The target is a type II toxin-antitoxin system RelE/ParE family toxin from an unclassified Mesorhizobium.

Target sequence: MRLVWTTSAKQDLGEIVTYIWYDSPSAAKRIRERVEKTTRYLRSQPYMGRVGELPDTREAFVPPSYRIVYRISDGTVSILRVLHTSRQWPPGPDAPADESS

Starting nanobody, numbered sequentially along the chain: QVQLQESGGGSVQAGGSLKLSCAASGRTSSSSAIGWFRQAPGQDREFVATIFWSGRAYYADSVKGRFTISRDNAKNTGYLQMNSLKPEDTAVYYCAAERVDWGSIEPRYQYWGQGTQVTVSS

Predicted starting complex, target first:
């Protein structure tokens, strides 16, 4: 299937990788590689992730502590977010903007 | 294209405070981070702090607890509050903006201001 990244998902990954890079460039490289590996699996096996909390979404785990929120539509896998597993998702009704990002 | 303009530099005695501003204009909607760097005469440019679009911040060890970075996304402006200033903080301070570039592991600051002088006298 075709794989597409939303702007929000690109920003999520960029922040994750950059934040880790300041402490450990090798750890940043590893998490980038694991995300890439998981997206390759999603392209060939798009239904492998669990049904997501939001309608029409699915979630794939990226070891050790991240998840990919994605959608399948019209032959396309759309990567919506990349989040730490401790992060609330979807955001609560009263959540401030920094919790939703 | 992003254009950056620093302000707020100047001279202060040790122990004093300054607040720097970095106003961004142009196509700022895709910026993921605003960073501050500094360069003293005869030294390499040094990372100071960065703040991500989300508001998450990272600091160099040399400034932790003394400097606070913040941003106002509605104004496309970053700020660096510098407290308890020391003579070794004397430098030209540059703000920089990271373009979102998810093909790279190392942060890449593609846009830079012209710098503002900070001088801390003993």
């Amino acid at each position: 299937m075709r794989l597409v990244w939303t702007t929000s998902a690109k920003q999520d990954l960029g922040e994750i990788v950059t934040y880790i890079w300041y402490d450990s460039p090798s750890a940043a490289k590893r998490i980038r590689e694991r995300v890439e590996k998981t997206t390759r699996y999603l392209r060939s096996q798009p239904y492998m992730g669990r049904v997501g909390e939001l309608p029409d979404t699915r979630e794939a785990f990226v070891p050790p502590s991240y998840r990919i929120v994605y959608r399948i539509s019209d032959g396309t896998v759309s990567i919506l977010r990349v989040l730490h597993t401790s992060r609330q998702w979807p955001p609560g009704p009263d959540a401030p903007a920094d919790e939703s990002s | 294209q992003v254009q950056l303009q620093e302000s707020g530099g100047g001279s202060v005695q040790a122990g004093g405070s300054l607040k720097l501003s970095c106003a961004a204009s142009g196509r700022t909607s895709s910026s993921s981070a605003i960073g501050w760097f500094r360069q003293a005469p005869g030294q390499d440019r040094e990372f100071v702090a960065t703040i991500f679009w989300s508001g998450r911040a990272y600091y160099a060890d040399s400034v932790k607890g003394r400097f606070t970075i913040s941003r106002d996304n509605a104004k496309n402006t970053g700020y660096l509050q510098m407290n308890s200033l020391k003579p070794e903080d004397t430098a030209v301070y540059y703000c920089a903006a990271e373009r979102v570039d998810w093909g790279s592991i190392e942060p890449r600051y593609q846009y830079w201001g012209q710098g503002t002088q900070v001088t801390v006298s003993s």

All structures and binding effects described here are inferred by computation, and none has been measured.

## Design 1

Binder S31 in CDR1 grazes target Q11, W53 in CDR2 has no steady partner, and G103 in CDR3 grazes target R32. What do S31R, W53Y and G103E do together?

Prediction: They are expected to enhance affinity greatly, and this design becomes the parent sequence. R31 rests against target Q11, Y53 brushes target Q11 and E15, and E103 still only grazes target R32. Arginine's longer reach and a negative charge near R32 may help, but no substitution can be credited individually.

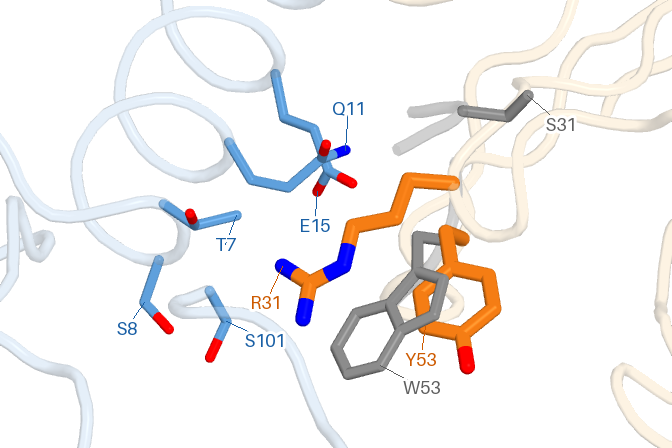
W53Y and S31R near target T7, S8, Q11, E15 and S101, with old side chains gray, new ones orange and target residues blue. Throughout, dashed lines are the polar contacts of just the one model drawn; the discussion ignores those that don't recur across predictions.

## Design 2

Binder E106 in CDR3 lies against target W21. How does E106I fare?

Prediction: It comes out behind, so the parent sequence stays. I106 still meets the tryptophan, but binder W102 loses its contact with target L13. The branched, nonpolar side chain may shift how CDR3 sits.

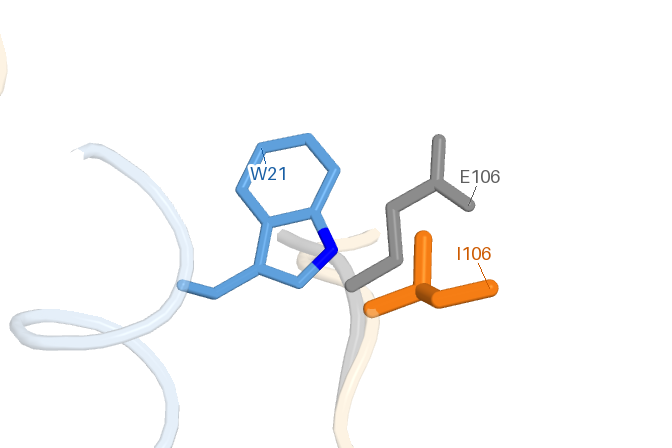
E106I beside target W21.

## Design 3

In CDR2, binder G55 has no steady contact, while Y58 lies against target Y19, Y22 and D23 and hydrogen-bonds to D23. Binder E106 touches target W21. What follows from G55S, Y58S and E106D?

Prediction: The combination is predicted to be severely damaging and is dropped. No reliable bound arrangement emerges. Serine cannot cover the target's tyrosines as an aromatic ring does, which is a plausible cause, though the other substitutions may contribute.

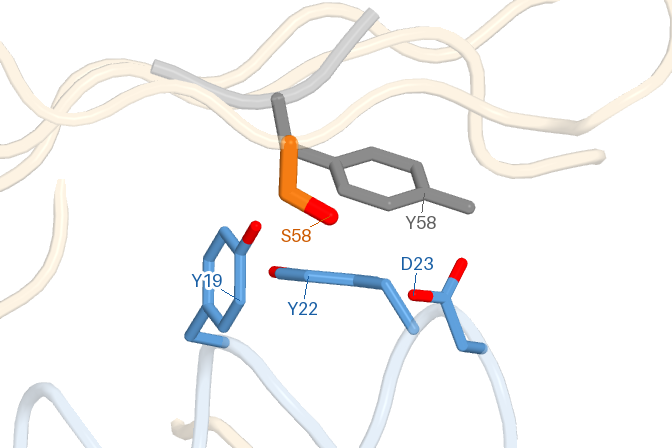
Y58S with target Y19, Y22 and D23.

## Design 4

Binder I105 in CDR3 sits against the target's helical residues V17, A28, K29 and R32. What is the effect of I105E?

Prediction: This substitution is predicted to be advantageous and joins the parent sequence. E105 keeps target V17, A28 and R32, trades K29 for W21, and adds a salt bridge to R32 and a backbone hydrogen bond to T18. Binder S104 also gains a backbone hydrogen bond to R32. Glutamate probably suits this site because its methylene groups preserve packing while its carboxylate pairs with arginine.

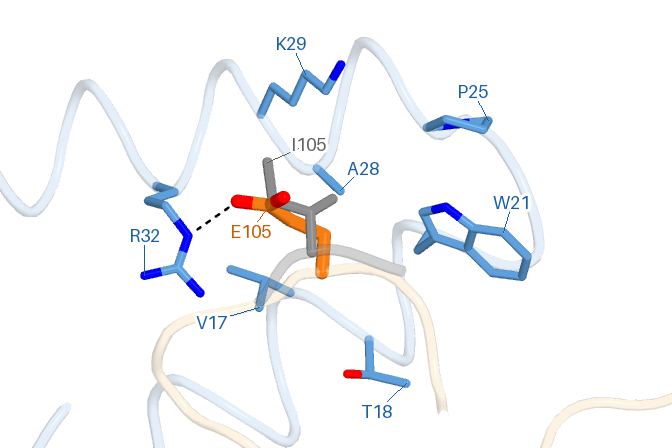
I105E among target V17, T18, W21, A28, K29 and R32.

## Design 5

Binder Y53 now makes a backbone hydrogen bond to target E15, and binder R56 leans on target Y19. Binder Y58 touches target Y19, Y22 and D23 and hydrogen-bonds to the Y22 backbone. How do Y53F, R56L and Y58F compare?

Prediction: They are predicted to be tolerated, with no clear gain, and are not kept. F53 retains the backbone bond, L56 meets Y19, and F58 covers Y19 and Y22 without the hydrogen bond or the D23 contact. Binder E105 loses packing against target A28 and R32. The tyrosine hydroxyls and the arginine charge appear dispensable, at least when removed together.

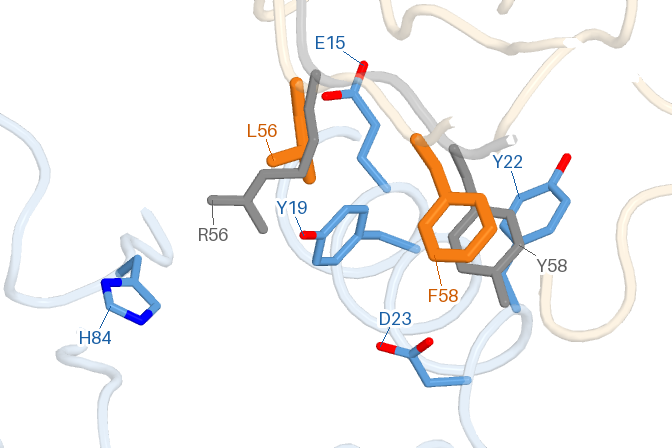
Y58F and R56L near target E15, Y19, Y22, D23 and H84.

## Design 6

Binder R31 and Y53 make backbone hydrogen bonds to target Q11 and E15, respectively. Binder P107 in CDR3 nestles against target T18, W21 and Y22. What happens with R31N, Y53L and P107R?

Prediction: The design falls far behind the parent sequence and cannot be placed confidently on the target. A long, charged arginine may fit poorly where the compact proline sits, although its effect is not isolated here.

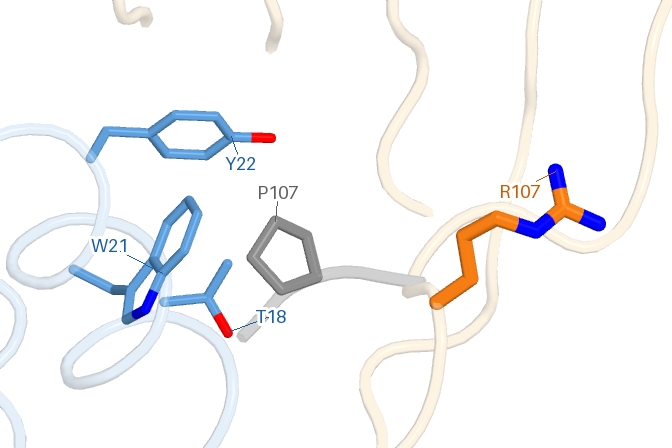
P107R laid onto the parent's pose, with target T18, W21 and Y22.

## Design 7

Binder E105 forms a salt bridge with target R32, binder E106 touches target W21, and binder P107 meets target T18, W21 and Y22. What do E105I, E106F and P107K do to this stretch?

Prediction: A large reduction in affinity is expected, and the parent sequence stands. The modelled complex is too uncertain to give contacts. Isoleucine cannot form the salt bridge, and losing proline may loosen the loop, but the causes cannot be separated.

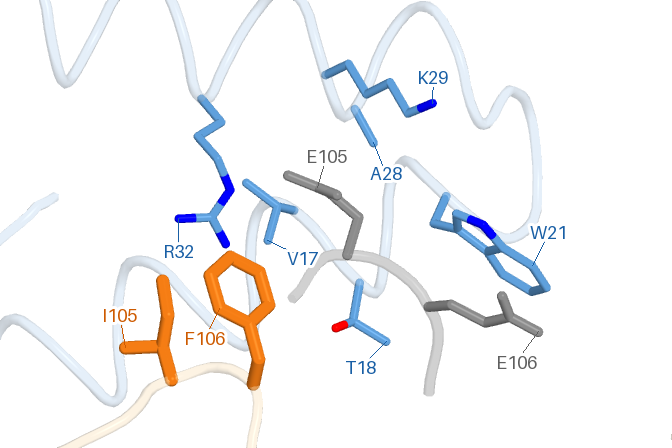
E105I and E106F laid onto the parent's pose, near target V17, T18, W21, A28, K29 and R32.

## Design 8

Binder F52 in CDR2 lies across target E15, T18 and Y19. What does F52M change?

Prediction: It is predicted to be strongly damaging and is not kept. M52 still reaches E15 and T18 but misses Y19. Binder Y58 also loses target Y19, and binder E105 loses its backbone hydrogen bond to target T18. The flat, rigid ring seems to support neighboring contacts in a way that flexible methionine does not.

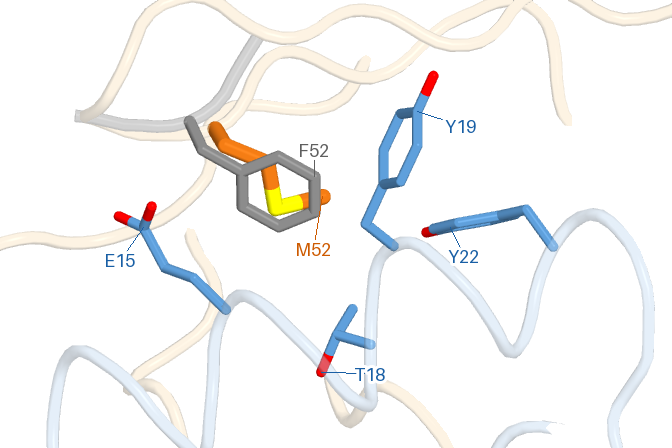
F52M with target E15, T18, Y19 and Y22.

## Design 9

Binder S54 in CDR2 hydrogen-bonds to target E15. Where does S54N leave the design?

Prediction: It ends up far behind, with no dependable binding geometry, so serine stays. Asparagine can also donate hydrogen bonds, but its larger amide may not fit where a short hydroxyl reaches the glutamate.

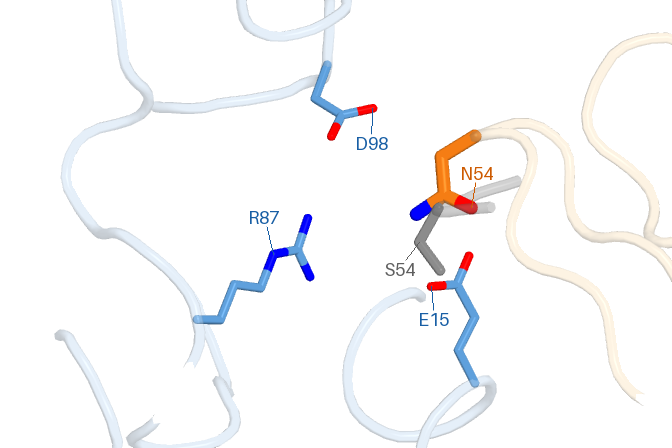
S54N near target E15, R87 and D98.

## Design 10

Binder E103 grazes target R32, while binder E106 and P107 share target W21, the proline also touching T18 and Y22. How do E103L, E106F and P107K fare?

Prediction: Together they are expected to reduce affinity sharply and are discarded. No trustworthy pose is found. Replacing proline may be responsible, and removing acidic groups while adding lysine could also disfavor the approach to target R32.

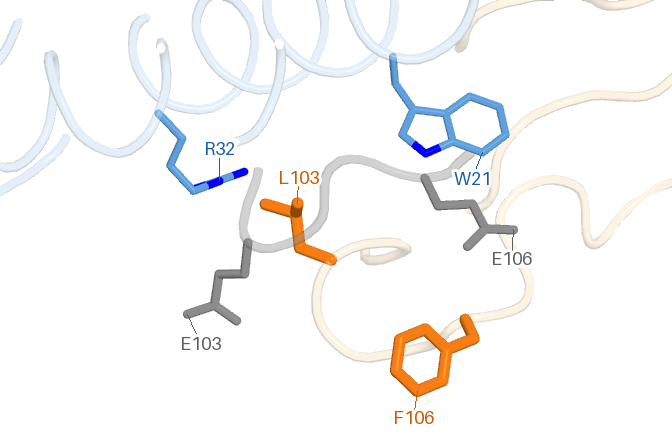
E106F and E103L laid onto the parent's pose, with target W21 and R32.

## Design 11

Binder R56 rests on target Y19, binder E105 pairs with target R32, and binder E106 lies against target W21. What results from R56N, E105I and E106L?

Prediction: The set is predicted to be highly damaging, and the parent sequence is retained. The binder's placement is unresolved. E105I reverses an earlier gain and E106L resembles the unfavorable E106I, so both are plausible contributors.

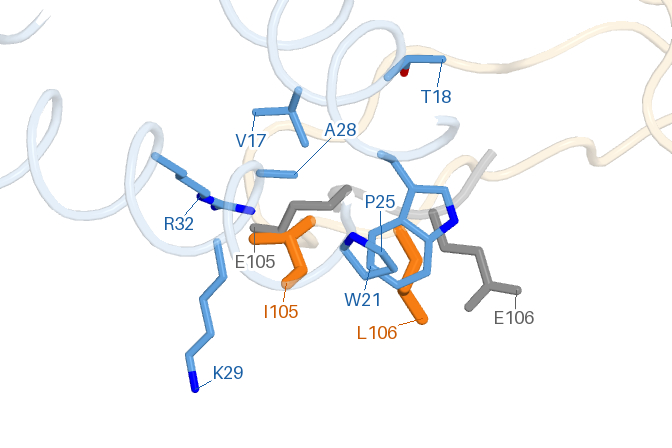
E105I and E106L among target V17, T18, W21, A28, K29 and R32.

## Design 12

Binder R99 in CDR3 makes no consistent contact with the target. What does the charge reversal R99E do?

Prediction: It is predicted to be tolerated, finishing about level with the parent sequence, and is not carried forward. The glutamate also has no steady partner, which probably explains why the charge matters little.

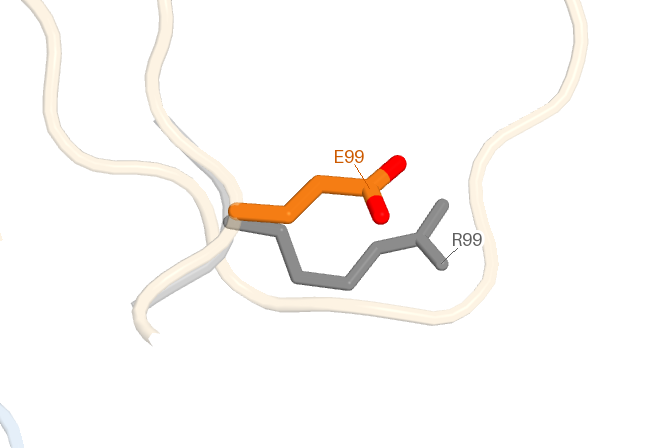
Binder R99E, with no target residue close enough to be drawn.

## Design 13

Binder E98 in CDR3 makes only glancing contact with target T18. How does E98H compare?

Prediction: Histidine comes out ahead in the prediction, giving a new parent sequence. H98 also only brushes T18, so its direct contacts do not explain the gain.

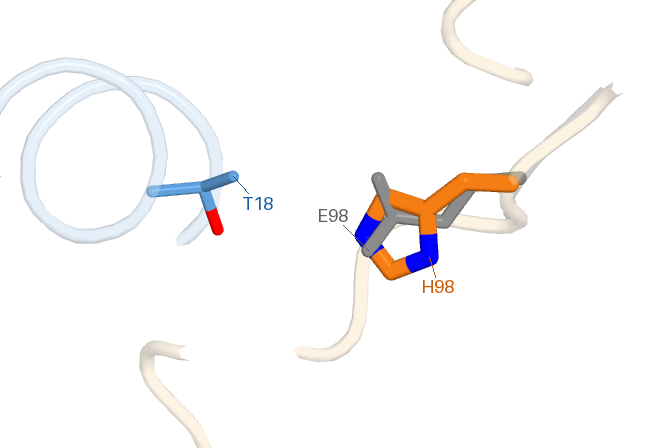
Binder E98H beside target T18.

## Design 14

Binder P107 sits against target T18 and the rings of W21 and Y22. What is the effect of P107Y?

Prediction: Affinity is expected to drop steeply, and proline is kept. No convincing complex is obtained. Tyrosine may be too bulky for this spot, and it also removes the restraint that proline places on the backbone.

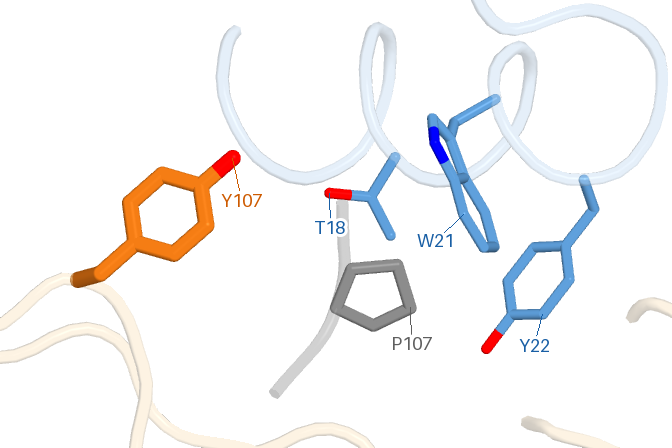
P107Y laid onto the parent's pose, with target T18, W21 and Y22.

## Design 15

In CDR3, binder V100 touches target G14 and E15, binder E105 pairs with target R32, and binder P107 meets target T18, W21 and Y22. What follows from V100P, E105K and P107T?

Prediction: This design trails the parent sequence by a wide margin and lacks a reliable pose. Lysine would put a positive charge near target R32, while adding one proline and removing another could reshape the loop. Any of these may contribute.

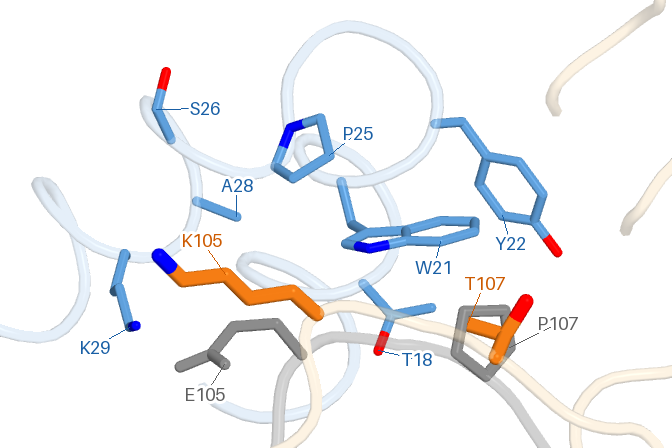
E105K and P107T laid onto the parent's pose, near target T18, W21, Y22, A28 and K29.

## Design 16

Binder E106 still lies against target W21. What does E106L do on its own?

Prediction: It is predicted to be very damaging, so glutamate stays. L106 keeps the W21 contact, but binder E105 loses both W21 and its backbone hydrogen bond to target T18. Binder Y53 also loses its backbone bond to target E15. As with isoleucine, the losses appear elsewhere, suggesting that glutamate helps position the binder.

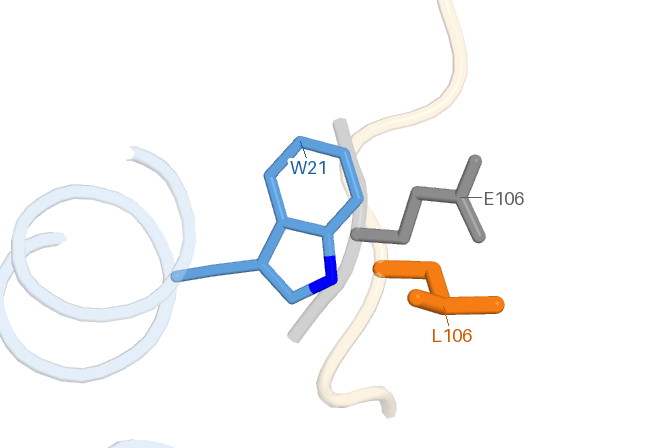
E106L beside target W21.

## Design 17

Binder P107 contacts target T18, W21 and Y22. How does P107M, with its flexible nonpolar side chain, fare?

Prediction: Methionine comes out far behind and is not adopted. Its contacts cannot be modelled with confidence. Hydrophobic character alone seems insufficient, and a need for proline's compact, constrained ring would fit every replacement tried here.

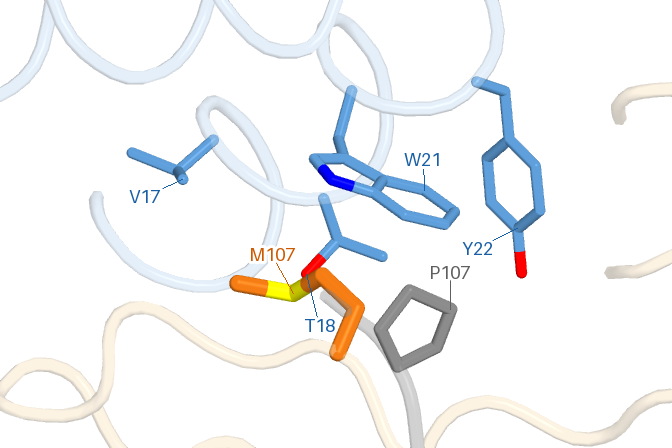
P107M with target V17, T18, W21 and Y22.

## What the predictions favor

Design 13 is the best overall, carrying S31R, W53Y, E98H, G103E and I105E. It comes out far ahead of the starting nanobody in the prediction, and its interface is modelled with moderate confidence.

Final sequence: QVQLQESGGGSVQAGGSLKLSCAASGRTSSRSAIGWFRQAPGQDREFVATIFYSGRAYYADSVKGRFTISRDNAKNTGYLQMNSLKPEDTAVYYCAAHRVDWESEEPRYQYWGQGTQVTVSS

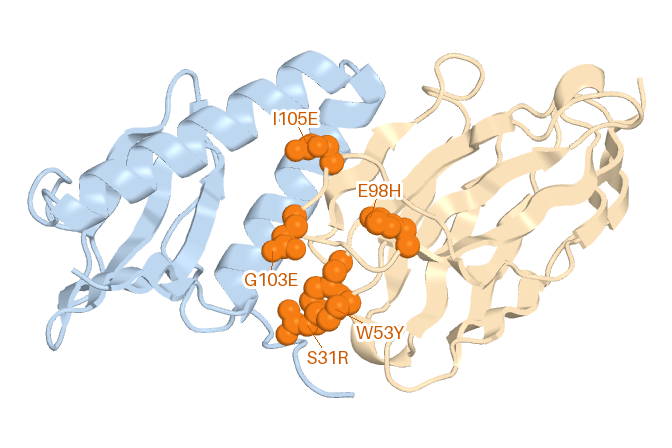
The whole final complex, with the target pale blue, the binder pale orange and side chains that differ from the start as orange spheres.

The predictions favor a binder that covers the target's helical surface around T18, Y19, W21 and Y22 and offers polar partners to E15 and R32. In CDR2, that means an aromatic F52, a small hydrogen-bonding S54 and probably a ring at position 58, where the hydroxyl seems optional. In CDR3, it means E105 to pair with target R32, E106 beside target W21, and P107 against the target's aromatic rings. Binder W102 contacts target W5, K10 and L13, and binder F47, T50 and Y109 meet target Y22, but these positions remain untested.

Binder R31, Y53 and E103 are favored as a group, and H98 on its own, while positions 56 and 99 show some freedom. The predictions argue against replacing P107, exchanging F52 for a flexible chain, enlarging S54, removing the negative charge at 105, or putting an aliphatic side chain at 106 merely because it neighbors a tryptophan.